Fitting a small helical binder to a Pseudomonas response regulator

How does a binder cover a greasy patch that has charges running along its edge? That was the problem posed by this site on a response regulator from Pseudomonas, where two helices and nearby loops set leucine, isoleucine and tryptophan among acidic and other polar side chains. Every structure and outcome here was computed, and none was measured at the bench.

The target sequence was: MREFDAVTGVPLATEPARLKVLIAEDDELLRWIAEEVVEQLGLGVVSFECADEAITYMRANPDEVSMVVTDYIMPGELDGWEFAKQVCRKWPEVPVILTTGSAGESEGNIRFLQKPWQIGELTDLIRSAVAAIQRRQQR

The starting binder, 67 residues long, was: SSEKEKEIKKIMLRVLLRFANGKISEEELIEAMKEIEKEFKIDSESFKELLRQAVSFLIEKINSRNQ

Predicted structure:
Amino acid sequence: MREFDAVTGVPLATEPARLKVLIAEDDELLRWIAEEVVEQLGLGVVSFECADEAITYMRANPDEVSMVVTDYIMPGELDGWEFAKQVCRKWPEVPVILTTGSAGESEGNIRFLQKPWQIGELTDLIRSAVAAIQRRQQR
Amino acid sequence: SSEKEKEIKKIMLRVLLRFANGKISEEELIEAMKEIEKEFKIDSESFKELLRQAVSFLIEKINSRNQ
Repeated sequence: MREFDAVTGVPLATEPARLKVLIAEDDELLRWIAEEVVEQLGLGVVSFECADEAITYMRANPDEVSMVVTDYIMPGELDGWEFAKQVCRKWPEVPVILTTGSAGESEGNIRFLQKPWQIGELTDLIRSAVAAIQRRQQR
Repeated sequence: SSEKEKEIKKIMLRVLLRFANGKISEEELIEAMKEIEKEFKIDSESFKELLRQAVSFLIEKINSRNQ
């Protein structure tokens, strides 16, 4: 237990489990781009081609996903919007970044990334979500 | 083969950079990559490996320049 083992004076990287980002994106190239952005921020990643598989993973691993990045349109029963809403309902502390062609109104912990988007915009949204998560975990 | 692969990666990086800077859409990026695959007539496994390498390089360069 490390309660404040921030005692080491190092900002922390105490051994905590690395934050893990779930990516739901059906296009292989776009999925690889998102994975690489996440990995180069030092975060864990798991990715899926559709929301149905993504939500199944989250139910089976309820404490492992720290945030979600999903596209709105994907094959399967759930589209990305319905997936984002289910995440917000079932895991209210897990933020969702949703890429969409239309701006939507904020719902719960959903942040929108409007198309066409730049890689820097995705990076900045992920960094912002990480900072918010870390702040909550430390309080 | 190696020289051809370097040429393909250069073209991929040029397209990826335009996407990264918001100059082309997701659809345009995907179509451009399909055109590259067709033009150079490389097998799908080799194409995917080169593309992964190009993506990794692009993201590294973007992150390095953020200093």

In the starting model, the binder's first helix met target I33, W117 and I119, its second reached target D27, L29, L30 and K115, and its third lay along the target helix from E28 to Q40. Each mutant was built on the running best and compared with it.

The first mutant combined K10->G, at a first-helix position with no steady target contact, and M33->I, where a second-helix methionine only grazed target L29. With these installed, the binder was predicted to be superior, and it became the running best. G10 made no steady contact either, but binder I33 packed against target L29. The stiffer, branched side chain may have settled better on that leucine, although the changes were not tested apart.

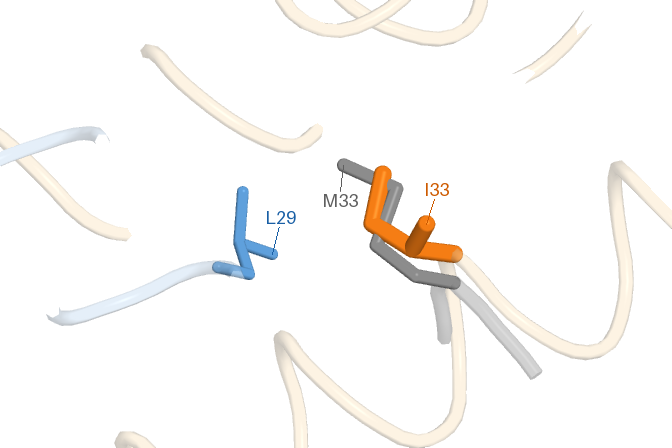
M33->I is shown beside target L29, with the old side chain gray, the new one orange and target residues blue. The close-ups each come from a single predicted structure, whose polar contacts are dashed; only those that persist from model to model count as bonds in the text.

Next came I59->L and N63->E, both in the third helix. Binder I59 had rested on target E36, V37, Q40 and I119, while N63 brushed Q40, T123 and R127. Once these changes were made, the predicted grip was far looser, and they were dropped. No reliable pose emerged, so there were no contacts to show whether the altered branching or the added charge mattered more.

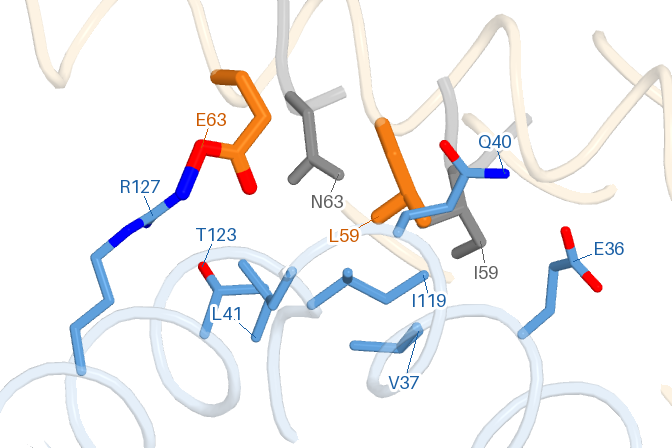
I59->L and N63->E are shown with target E36, V37, Q40, L41, I119, T123 and R127.

Another mutant carried F19->K and L29->H. Binder F19 had nestled among target L30, I33, W117 and I119, and binder L29 had touched the target's own L29. The prediction marked this pair as binding far worse, and the binder could not be placed with confidence. Both changes put polar groups against greasy surface, where shedding water probably brought little in return.

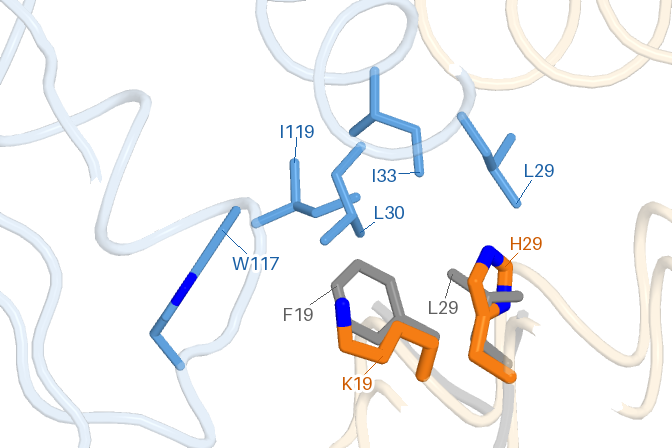
F19->K and L29->H are laid onto the earlier pose, with target L29, L30, I33, W117 and I119.

V55->T and N66->W changed a third-helix valine that sat on target I33 and E36, and an asparagine near the chain's end that skimmed target R127. Predicted affinity stood far below that of the running best, with no trustworthy pose. Threonine has nearly the shape of valine, so a hydroxyl in a nonpolar spot was a plausible cause, but the bulky tryptophan could not be excluded.

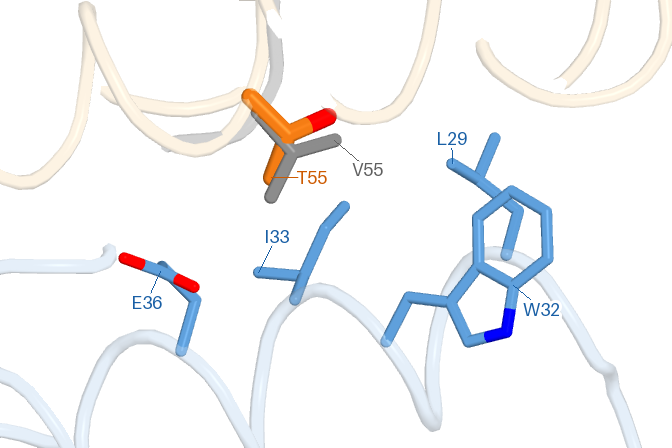
V55->T is shown with target L29, W32, I33 and E36.

Then came A20->P and R52->K. Binder A20 had touched target I119 and shared a backbone hydrogen bond with it; R52 lay on target W32 and formed a salt bridge with E35. Predicted binding was reduced, and the pair was set aside. P20 had no steady contact, and K52 kept W32 but lost the bridge. The pose shifted, with binder I24 now hydrogen-bonding to target Q118 and I119. Proline lacks a backbone NH and lysine is shorter than arginine, which may explain the lost links.

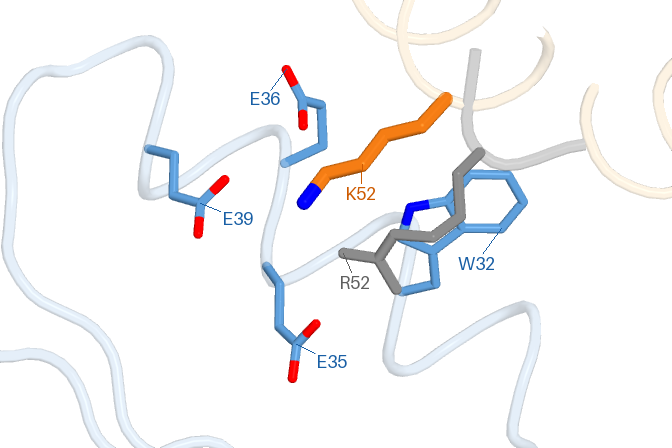
R52->K is shown with target W32, E35, E36 and E39.

F19->E and E26->I followed. Binder F19 had filled its hydrophobic niche, while E26, in the second helix, packed on target L30 and paired with K115, though near the like charge of D71. With these installed, the binder was predicted to be inferior. In a shifted pose, E19 hydrogen-bonded to target Q118 and I119, and I26 covered L30, W117 and I119. Those contacts apparently did not repay the loss of the ring, the K115 salt bridge and binder A20's hold on I119.

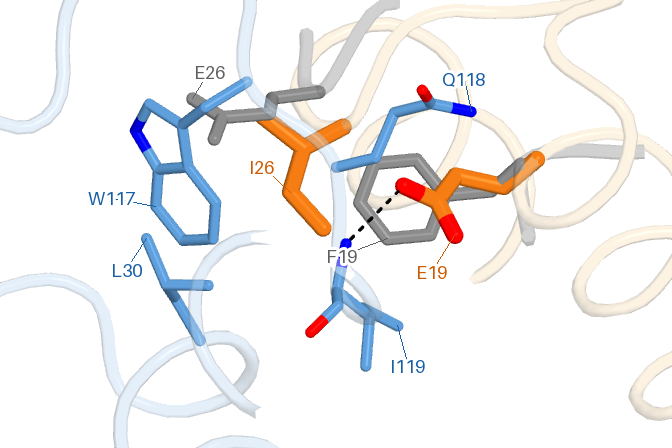
F19->E and E26->I are shown with target L30, W117, Q118 and I119, the old binder laid onto the new pose.

The next mutant paired A20->I, at the alanine bonded to target I119, with I33->L, at the binder isoleucine resting on target L29. Once both were made, the modelled grip was far weaker, and no dependable pose remained. A larger residue at binder position 20 may have crowded the close approach of the backbones, though reshaping position 33 could also have contributed.

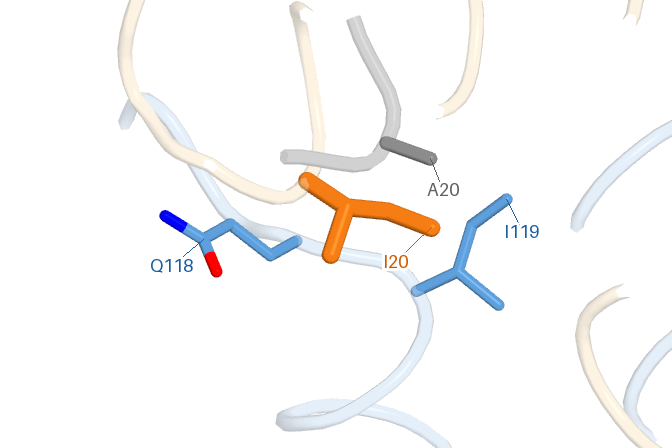
A20->I is shown with target Q118 and I119.

R52->E and V55->P replaced the arginine bridging to target E35 and the valine on target I33 and E36. These were predicted to make binding far worse, and the complex had no well-defined arrangement. Both carried a chemical risk: glutamate would face an acidic stretch of the target, and proline would interrupt the hydrogen bonding of the binder's third helix.

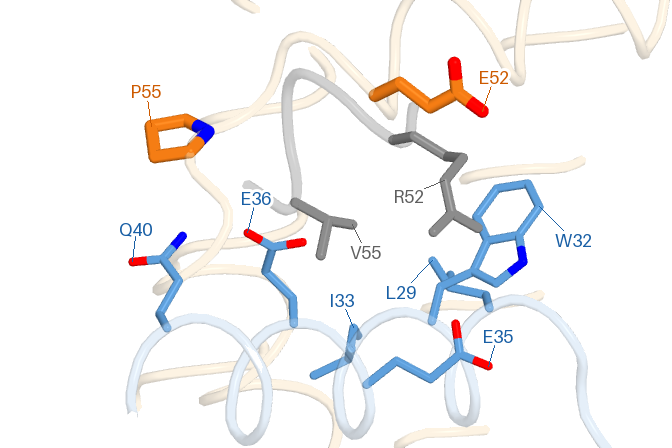
R52->E and V55->P are laid onto the earlier pose, with target L29, W32, I33, E35, E36 and Q40.

E26->L came with a return of I59->L, altering the partner of target K115 and the isoleucine spanning target E36, V37, Q40 and I119. Computed affinity fell far below that of the running best, without a credible pose. Leucine could not have kept the salt bridge, a likely cost, but its share could not be separated from that of the other change.

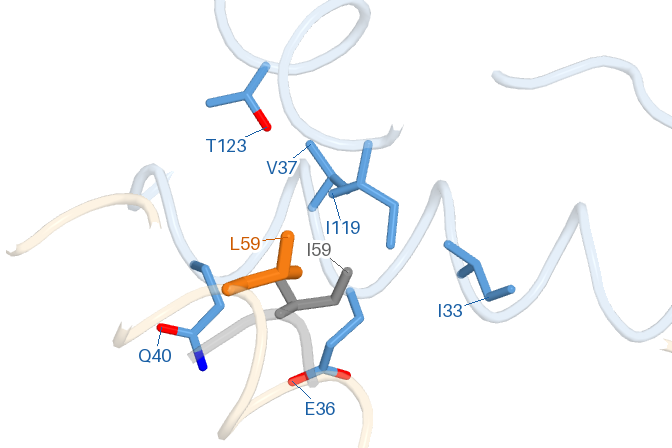
I59->L is shown with target I33, E36, V37, Q40, I119 and T123.

L51->F and V55->H lay one turn apart in the third helix, where the leucine had touched target L29 and W32, and the valine target I33 and E36. Predicted binding dropped steeply, and the binder found no convincing placement. Two neighbouring rings may have been too much bulk, or histidine may have been too polar for the valine's seat.

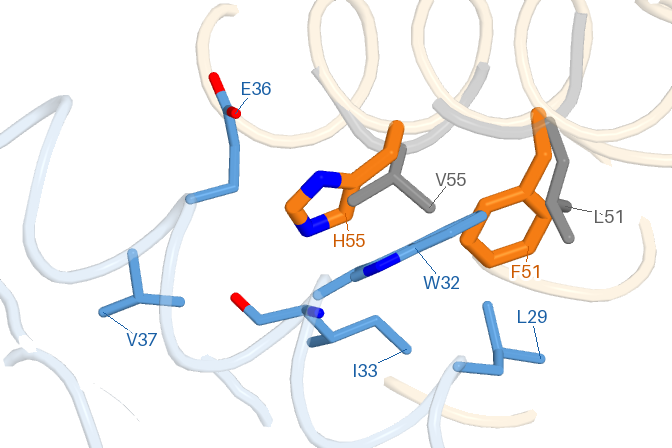
L51->F and V55->H are laid onto the earlier pose, with target L29, W32, I33, E36 and V37.

A20->L and R52->F revisited the alanine against target I119 and the arginine on target W32 and E35. With this pair installed, the binder was predicted to be far inferior, and its position was unresolved. Phenylalanine could offer E35 no charge, and leucine, like isoleucine before it, may have been too large at position 20.

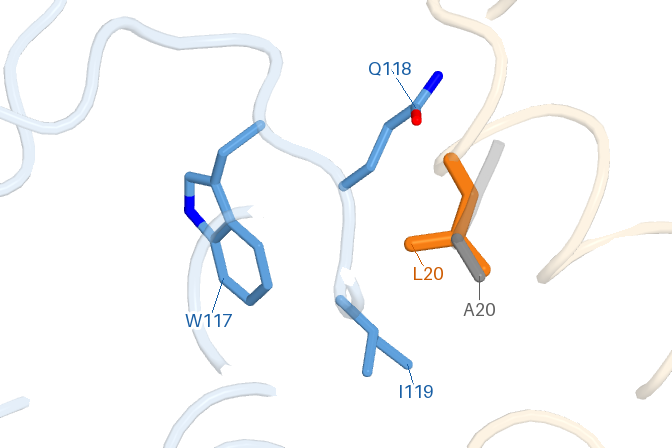
A20->L is shown with target W117, Q118 and I119.

G22->Y and L29->N altered a binder loop glycine that just reached target P116 and Q118, and the binder leucine on target L29. Once they were made, the expected grip was far looser, again with no secure pose. The loop may have needed glycine's flexibility, and asparagine, like histidine earlier, seemed a poor cover for a leucine.

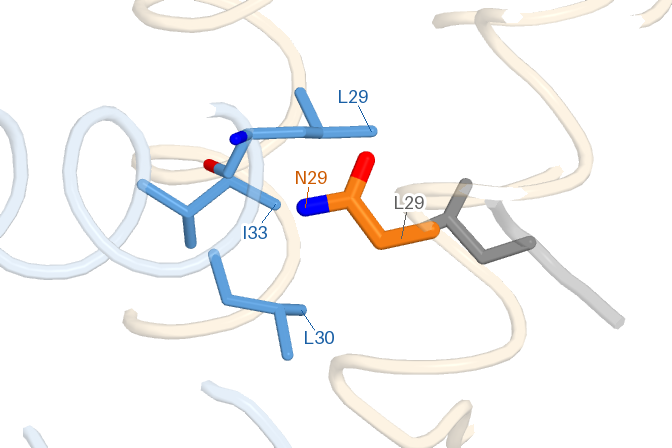
L29->N is laid onto the earlier pose, with target L29, L30 and I33.

Then E49->R, at a third-helix position without steady target contact, was combined with L51->F, at the leucine on target L29 and W32. The prediction had this mutant binding better, and it became the running best. R49 made no steady contact, while F51 kept the leucine's partners and added target I33. Binder K34 and F47 now reached target L29, although binder L29 lost that contact and A20 lost its backbone bond. The larger ring probably filled the patch more fully, and the added positive charge may have suited the acidic target. This also cast suspicion on V55->H in the earlier pairing.

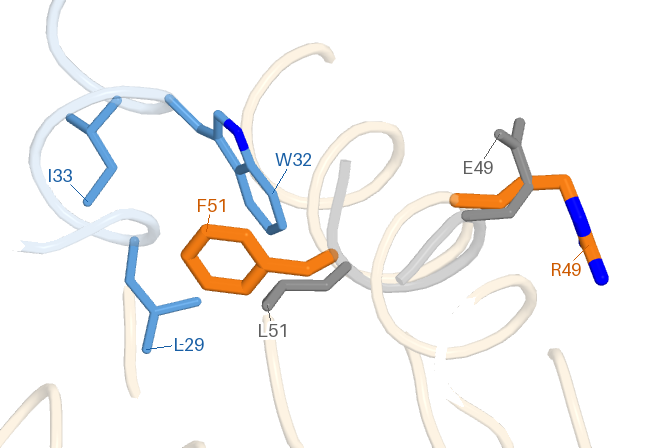
L51->F and E49->R are shown with target L29, W32 and I33.

K34->E and N63->Y changed the second-helix lysine now lying on target L29 and the asparagine at the fringe of target Q40, T123 and R127. Predicted affinity stood below that of the running best. Y63 packed on target L41 and T123, but E34 hardly reached L29, and binder E60 lost its backbone hydrogen bond to Q40. A negative charge near target D27 and E28 may have outweighed the tyrosine's new packing.

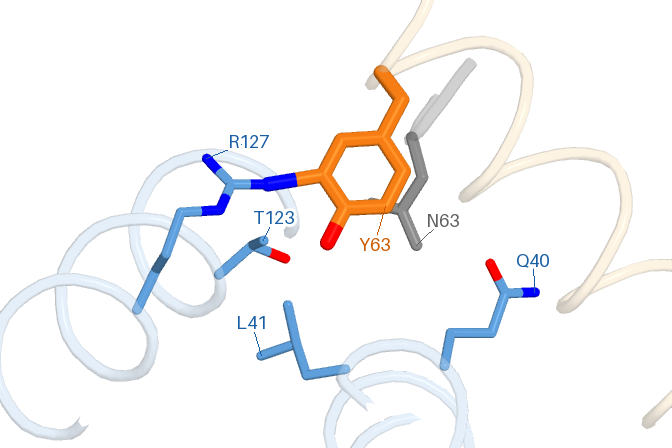
N63->Y is shown with target Q40, L41, T123 and R127.

F19->H was tried with I59->L. By now binder F19 touched target W117 and I119, and I59 still spanned E36, V37, Q40 and I119. Binding was predicted to weaken, so neither was kept. H19 hydrogen-bonded to the backbone of W117 but gave up the packing, while L59 retained the isoleucine's partners. Binder N63 gained a hydrogen bond to target R127, but S56 and E60 lost theirs to Q40, and I62 left I119. Leucine could therefore fit, though perhaps with the helix slightly displaced.

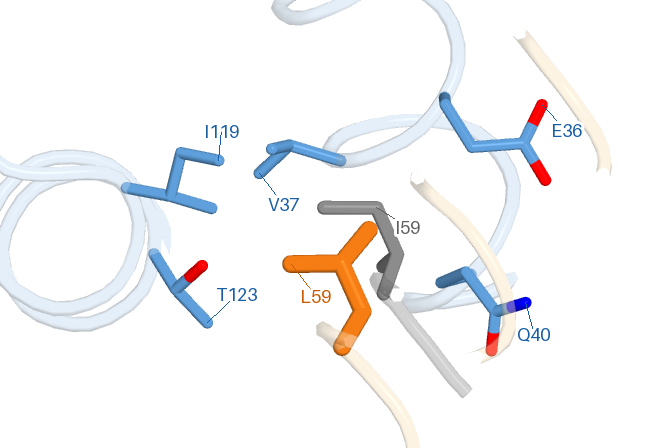
I59->L is shown with target E36, V37, Q40, I119 and T123.

L16->N and F51->M replaced a first-helix leucine that grazed target I33 and the ring lying on target L29, W32 and I33. With these installed, the binder was predicted to be far poorer, and no firm pose was found. Flexible methionine may have filled the patch less well, and asparagine may have unsettled the binder's own helix.

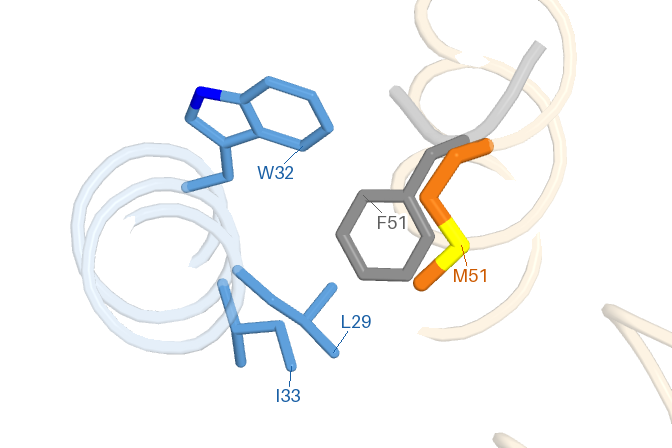
F51->M is shown with target L29, W32 and I33.

K34->R and S56->A changed the lysine on target L29 and a third-helix serine that hydrogen-bonded to target E36 and, through its backbone, to Q40. Once these were made, the predicted grip was tighter, and this mutant became the running best. R34 kept L29 and added a salt bridge to target E28; A56 packed on E36 and preserved the Q40 bond. Arginine's reach and alanine's preference for helices were both plausible contributors.

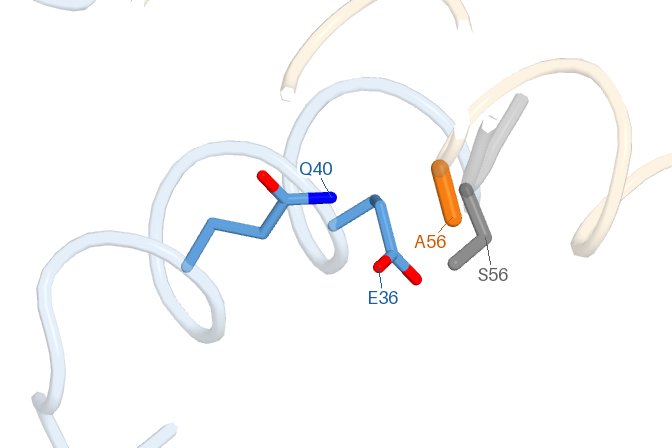
S56->A is shown with target E36 and Q40.

That mutant was the best overall, carrying K10->G, M33->I, K34->R, E49->R, L51->F and S56->A. It had a confidently modelled interface and was predicted to bind far better than the starting design.

Its sequence was: SSEKEKEIKGIMLRVLLRFANGKISEEELIEAIREIEKEFKIDSESFKRLFRQAVAFLIEKINSRNQ

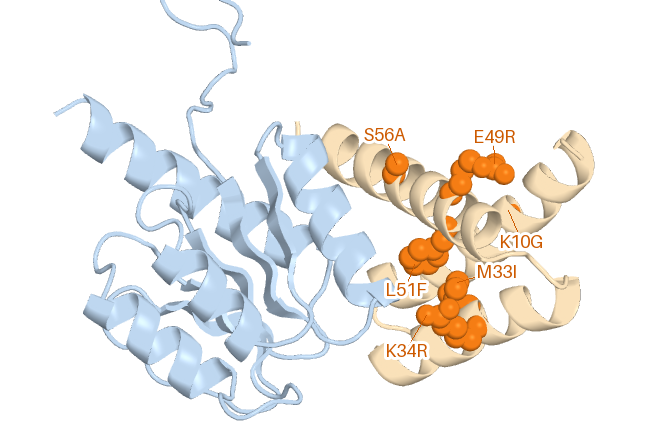
The final complex is shown with the target pale blue, the binder pale orange and the side chains that differ from the start as orange spheres.

So what did this target want? The predictions favored hydrophobic cover over target L29, W32 and I33, supplied by binder I33 and the rings of F47 and F51. Farther along, they favored compact nonpolar side chains, with binder V55, A56 and I59 against the target helix around E36 and I62 on target I119. Around that core they favored complementary charges: binder R34 for target E28, R52 for E35, E36 and E39, and E26 for K115.

Because changes came in pairs, the warnings were inferences. The predictions argued against polar replacements at binder positions 19, 29 and 55, anything bulkier than alanine at 20, and leucine at 59, even though positions 19, 20 and 29 were not among the final design's main contacts. They also disfavored proline in the contacting helices, removing the acid at binder position 26, and placing acids at 34 or 52, opposite the target's own.